The target is a DUF3224 domain-containing protein.

Target sequence: MSENPRLPAACLLLALAVAGGVSPGARAAEPPSSPPPAREAPMTQHAQGLFDVKLSPLDLHDKAGGDARRGRMALDKTFHGDLDATGSGEMLTAAGDAQGSAGYVAIERVTGTLHGRSGSFALQHSGTLTRGTPELSITVVPDSGTGALAGISGRMTITISDGKHHYDFRYTLPQP

Starting binder: MTLKDLKKLLDEEFKDYPKEIREELKEILEEELKNLNSEEMEILFIEFVEEMRKKIMYDFFESV

The predicted pose of the binder on its target:
């Protein structure tokens, strides 16, 4: 049995890794001149796992006007692993011309536990596909955290491997 | 027309796409059309190209 679907996995794998999109910054190397007790920066944490996603078509507001290149979908996710949660939201899509370019935006609320901390937060997506090359930005909506996740900030990347959706969520929480 | 000829046409059809994608499309083309005769391959090639463009977009949206 071939487990190696060529086009979808390879295209998405290459592009989603690139679409994480945040260059590691060159650090300005300035040593602190005086180390009194400065507040420590929140440490970036990583949450990893798999997720399932279901997309269900919804009507566009202007469906009578008939733009066949646009779409609207409900999205429902179940996250497994370090993020043990459900996601609920919506996605708007637009197809480009016949050359296979496209774009989407999405908003979803994620509710559950993150490394054992209970709460919720919202994610916002902006994605483009440019003749087969995707770029994605998925970030926490500012001040959307609730419960033990209040103050959460972060960025998620997604990788598709062997038909499985993997997430890597890099986040910070305020220090206690 | 041969499968080799169709792979060359595929390169032209997707010339603005990354090389990695074009190579993967050729692998899919070969796998899906390998058991067809030359005439069947020619007829189905145009459909294959349109299917691959749709599939690339669909997989992108499904990555959400």
């Amino acid at each position: 049995m071939s487990e190696n679907p060529r086009l979808p996995a390879a295209c998405l794998l290459l592009a989603l890794a690139v679409a994480g999109g945040v260059s590691p910054g060159a650090r300005a190397a300035e040593p602190p001149s005086s180390p009194p007790p400065a507040r420590e920066a929140p440490m970036t944490q990583h949450a990893q796992g798999l997720f399932d996603v279901k997309l269900s078509p919804l009507d566009l507001h202007d469906k009578a006007g008939g733009d066949a290149r646009r779409g609207r979908m409900a999205l429902d996710k179940t996250f497994h692993g370090d993020l043990d949660a459900t996601g609920s939201g919506e996605m708007l899509t637009a197809a480009g011309d016949a050359q296979g370019s496209a774009g989407y935006v999405a908003i979803e609320r994620v509710t559950g536990t993150l490394h054992g901390r209970s709460g919720s937060f919202a994610l916002q997506h902006s994605g483009t596909l440019t003749r087969g090359t995707p770029e994605l930005s998925i970030t926490v909506v500012p001040d959307s955290g609730t419960g033990a996740l209040a103050g959460i900030s972060g960025r998620m990347t997604i990788t598709i491997s062997d038909g499985k959706h993997h997430y890597d969520f890099r986040y910070t929480l305020p220090q206690p | 027309m041969t499968l080799k000829d169709l792979k060359k046409l595929l390169d032209e059809e997707f010339k603005d796409y990354p090389k990695e994608i074009r190579e993967e499309l050729k692998e899919i083309l070969e796998e899906e059309l390998k058991n067809l005769n030359s005439e069947e391959m020619e007829i189905l090639f145009i459909e294959f190209v349109e299917e691959m463009r749709k599939k690339i977009m669909y997989d992108f949206f499904e990555s959400v």

All structures and binding effects described here come from computation rather than experiment.

The first design, E62->R, performs about as well as the starting binder in silico. Position 62, in the binder's third helix, hydrogen-bonds through its backbone to target H165 with either residue, which may be why reversing the charge matters so little. The starting binder remains the running best.

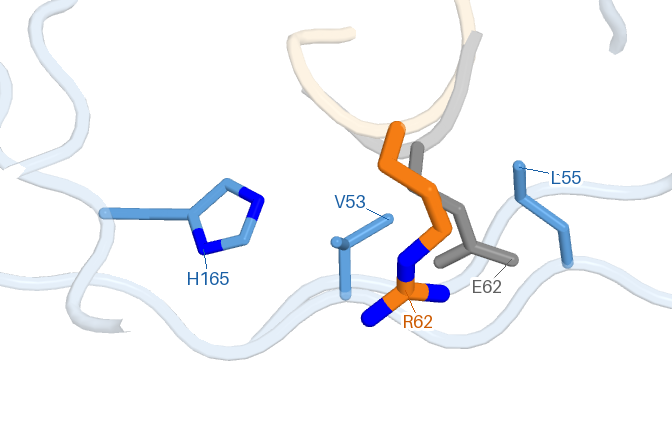
E62->R beside target V53, L55 and H165, with the old side chain gray, the new one orange and target residues blue. Dashes in these pictures mark polar contacts in a single prediction; only those that persist from model to model count as bonds in the text.

With Y17->I, the design underperforms by a wide margin. The tyrosine, in a binder loop, lies against target Q99, R131 and G132 and hydrogen-bonds to the Q99 backbone. Isoleucine has neither a flat ring nor a hydroxyl, a plausible reason why no reliable binding arrangement is predicted.

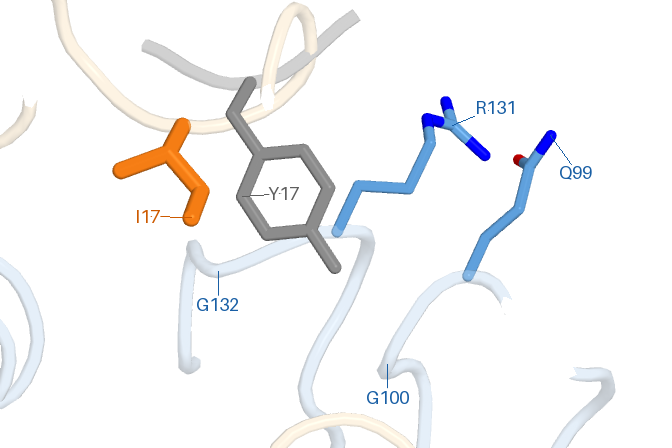
Y17->I laid onto the earlier pose, near target Q99, G100, R131 and G132.

Next door, P18->L also greatly underperforms, leaving the binder's placement uncertain. The proline only grazes target R131 and T133, so lost contacts hardly explain the result. Leucine may be too bulky here, or may alter the loop's shape.

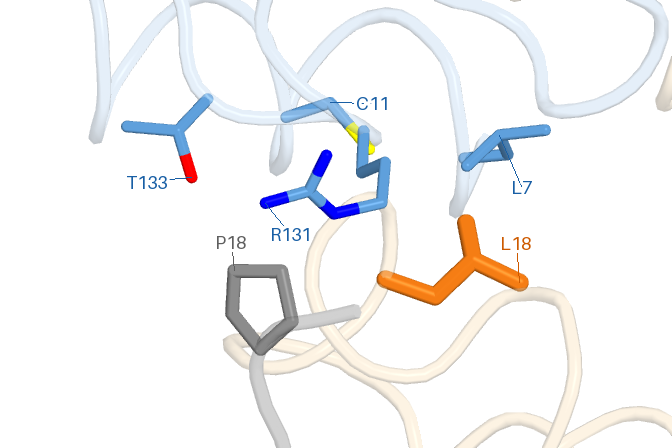
P18->L superimposed on the earlier pose, with target L7, C11, R131 and T133.

The combination D16->G/Y17->E/K55->E/F61->M underperforms severely and yields no dependable complex. In the running best, binder D16 touches target R131, Y17 rests beside it, and F61 of the third helix covers target M91, T93, A102 and Y104. Binder K55 has no lasting contact. Removing both aromatic rings is a likely cost, though the changes cannot be judged separately.

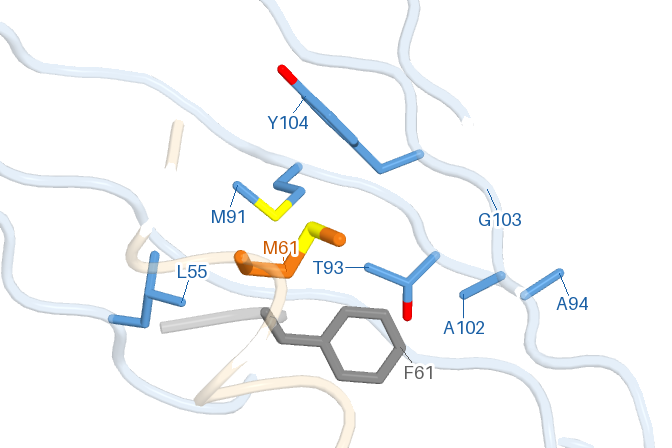
F61->M among target M91, T93, A102 and Y104.

On its own, F61->H falls far short of the running best in silico. Histidine keeps a ring, but a smaller, more polar one that probably suits the largely nonpolar patch around target M91 and Y104 poorly. Its contacts cannot be assigned with confidence.

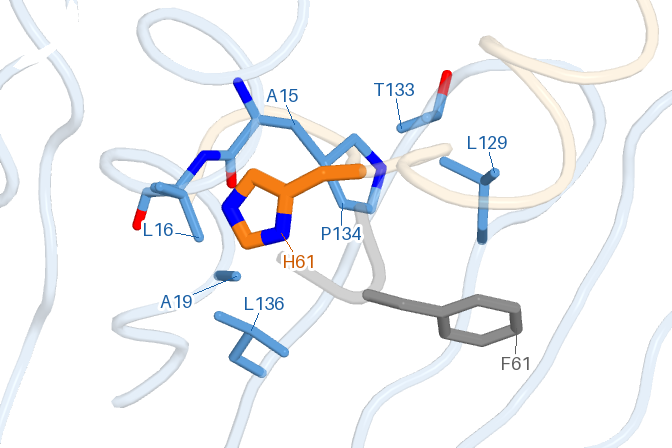
F61->H laid onto the earlier pose, with target L16, L129, P134 and L136.

P18->S outperforms the starting binder and becomes the running best. Where proline merely brushed the target, serine forms a backbone-to-backbone hydrogen bond with target R131. Replacing proline frees the backbone and supplies an amide hydrogen, but leucine does that too, so serine's small size or polarity presumably matters. Nearby, binder D16 gains contact with target A98 and binder Y17 with target G100, while binder R53 trades its hydrogen bond to A98 for packing against Q99.

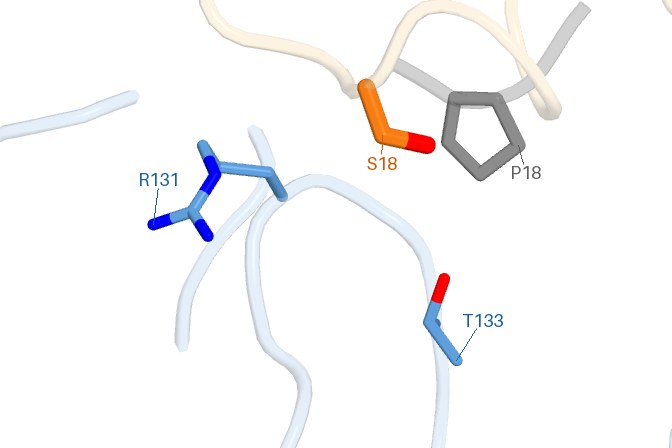
P18->S beside target R131 and T133.

Adding E62->S gives a design that outperforms the running best, and the change is carried forward. Glutamate, in this background, touches target V53 and H165 and hydrogen-bonds to the latter. Serine gives up V53 but bonds to H165 through both backbone and side chain, and binder S63 now reaches target I158. A short polar group seems to fit well beside the histidine, even though some contacts elsewhere are lost.

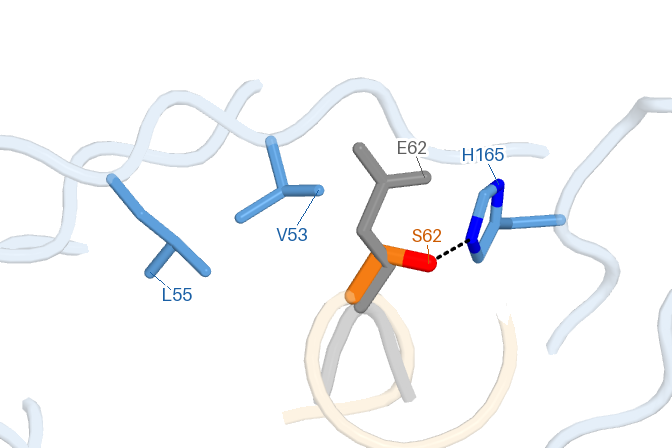
E62->S near target V53, L55 and H165.

Y17->W underperforms the running best. Tryptophan still meets target G100, R131 and G132 but loses the tyrosine's contact with Q99. An aromatic ring alone is apparently insufficient, and tyrosine's shape or hydroxyl may be the better match for these target loops.

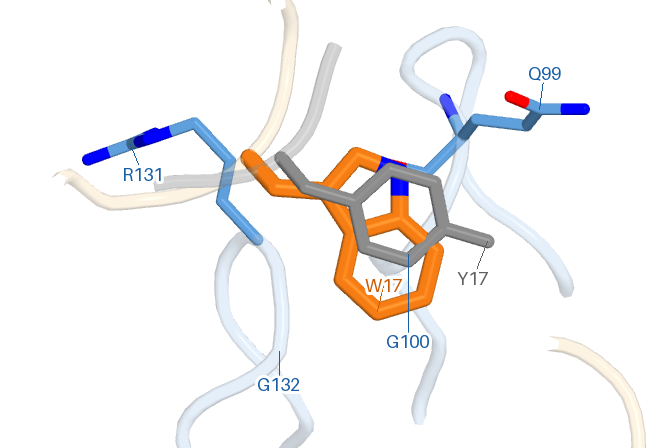
Y17->W among target Q99, G100, R131 and G132.

The design carrying E32->V/E47->T/F60->Y/V64->I underperforms heavily, with no trustworthy placement on the target. Beforehand, binder F60 lies across target strand residues A102 to Y104, G127 to L129, and L136, while the terminal V64 nestles against target L75, M91, Y104 and H125. An added hydroxyl or extra carbon could crowd these sites. However, binder E32 and E47 also touch the target, at P8 and N4 respectively, so the cause is unresolved.

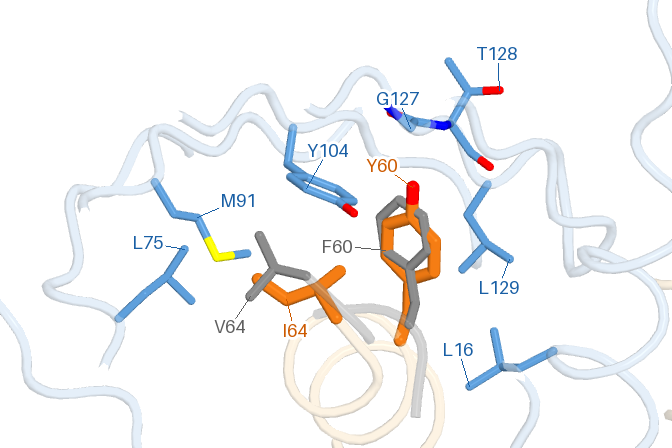
F60->Y/V64->I with target L75, M91, Y104, G127 and L129.

D16->Y/Y17->L/S18->D/I56->Q likewise greatly underperforms in silico. It rewrites the binder loop that meets target A98 to G100, R131 and G132, and puts a polar amide where binder I56 leans on target L14 and L129. Either disturbance could be costly, and the new complex is too uncertain to distinguish them.

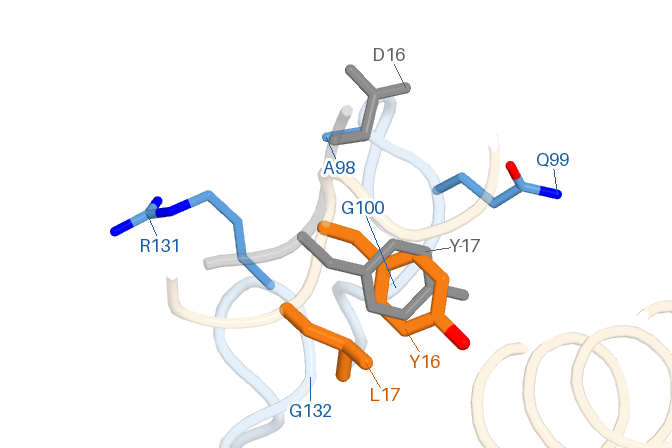
D16->Y/Y17->L overlaid on the earlier pose, near target A98, Q99, G100, R131 and G132.

With E24->F/F61->L/S62->M/S63->K, the design underperforms the running best. Binder residue 24 shifts from target L13 to L16, residue 61 exchanges target T93, A102 and Y104 for M91, and residue 63 moves from target I158 to L136 and I160. Methionine at 62 reaches target V53 and L55 but lacks serine's side-chain hydrogen bond to H165. The new packing may not make up for what is lost.

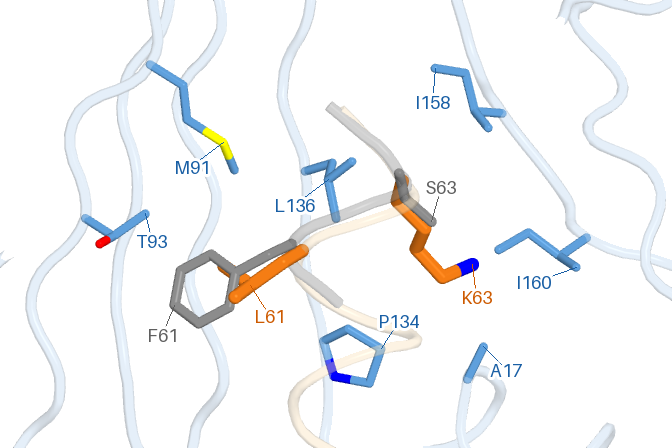
F61->L/S63->K with target M91, T93, L136, I158 and I160.

Y58->S/D59->E/F61->L/S62->E underperforms as well. Binder residue 58 loses target M1, residue 59 keeps target I160, and leucine at 61 again settles against target M91. Glutamate at 62 touches target H165 without hydrogen-bonding to it. Since this reverses a change that helped by itself, it is a reasonable suspect.

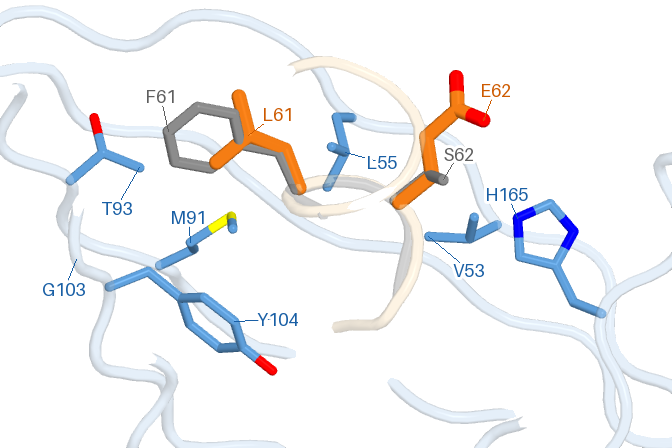
F61->L/S62->E near target V53, L55, M91, Y104 and H165.

I21->V/E47->S/R53->K/F61->L outperforms the running best and replaces it, with all four changes kept. Lysine at 53, in the third helix, adds a hydrogen bond to target Q99, which arginine only rested against. Binder D16 also bonds to the Q99 backbone, and binder M57 regains target A102. Meanwhile, residue 21 keeps target G132 but loses L14, residue 47 loses its bond to target N4, and leucine at 61 only skims its patch. The bonds around Q99 may outweigh these losses, but no single change can be credited.

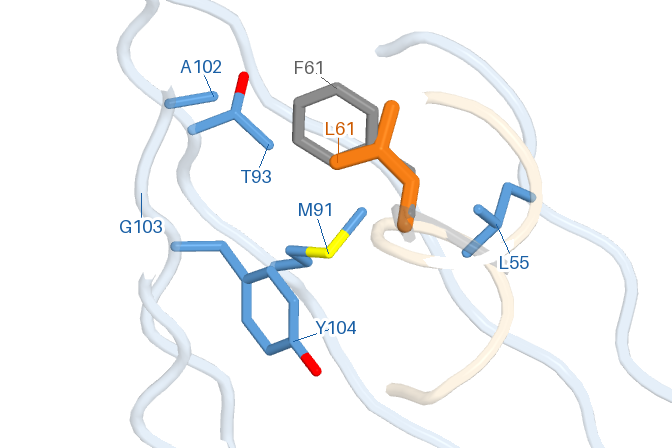
F61->L among target L55, M91, T93 and Y104.

L44->F/M52->L/D59->N/S62->V underperforms the new running best by a large margin. Valine at 62 keeps the backbone bond to target H165 but has no hydroxyl for a side-chain bond, and phenylalanine at 44 loosens the contact with target L7. Residue 52 still grazes target L14, and residue 59 still meets target I160. Elsewhere, binder D16 lets go of target Q99 and binder S63 of target I158, so the cost may be spread over several sites.

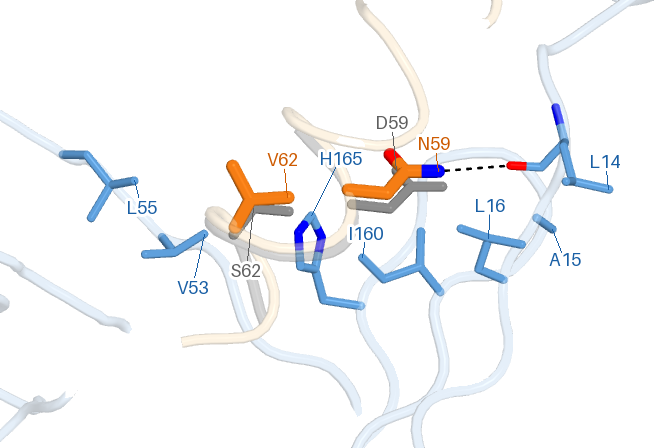
D59->N/S62->V with target V53, L55, I160 and H165.

Made alone, Y17->L underperforms in silico. Leucine retains target R131 but loses Q99, G100 and G132, and binder K53 also parts from Q99. A new backbone bond from binder D16 to target R131 does not appear to compensate. This suggests that tyrosine bridges the two target loops and helps hold its neighbors in place.

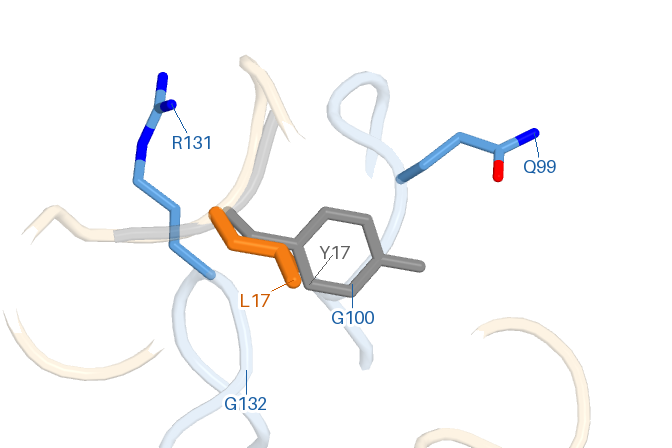
Y17->L beside target Q99, G100, R131 and G132.

F60->H greatly underperforms the running best, and no convincing bound structure emerges. Phenylalanine spreads over the target strands around G103 and G127, where the absence of side chains can leave room for a flat ring. Burying a polar histidine among the neighboring A102, L129 and L136 is probably unfavorable.

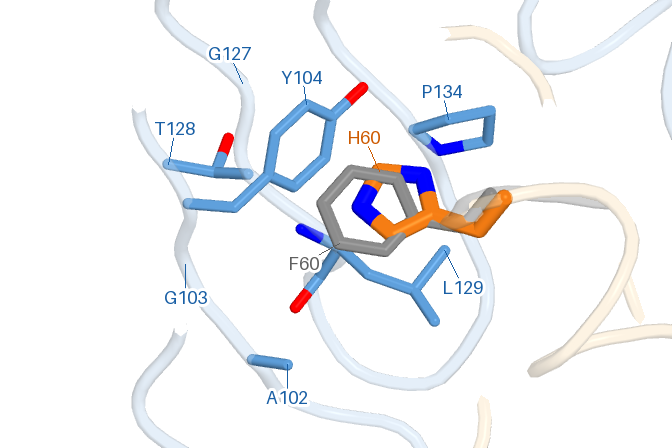
F60->H with target A102, G103, Y104, G127, T128 and L129.

The best design overall carries P18->S/I21->V/E47->S/R53->K/F61->L/E62->S. It far outperforms the starting binder in silico, and its interface is predicted with confidence.

Final binder: MTLKDLKKLLDEEFKDYSKEVREELKEILEEELKNLNSEEMEILFISFVEEMKKKIMYDFLSSV

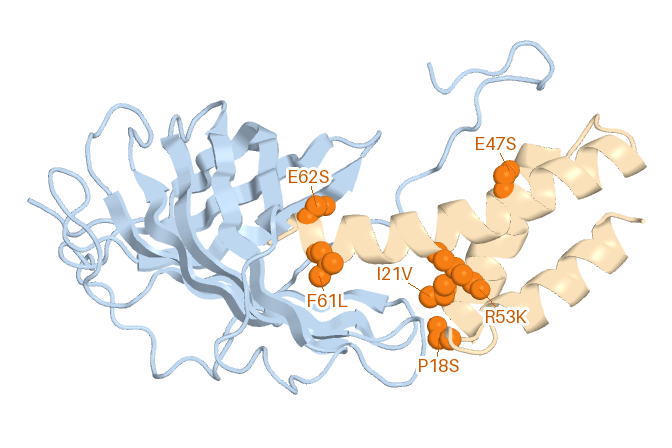
The final complex, with the target pale blue, the binder pale orange and the changed side chains as orange spheres.

The predictions favor a binder that holds two regions of this target. Against the target loops around Q99 and R131, they favor tyrosine at binder position 17 and a small serine at 18, whose backbone bonds to R131. Binder D16 and K53 add hydrogen bonds to Q99, although the lysine is tested only alongside other changes.

Against the target strands, the predictions favor a nonpolar phenylalanine ring at binder position 60 and a short, hydrogen-bonding serine at 62 beside target H165. Binder V64 adds nonpolar packing and a backbone bond to target K77. Position 61 accommodates hydrophobic phenylalanine or, in at least one combination, leucine. The clearest choices to avoid, for predicted binding, are histidine at 60 or 61, leucine at 18, and isoleucine, leucine or tryptophan in place of the tyrosine at 17.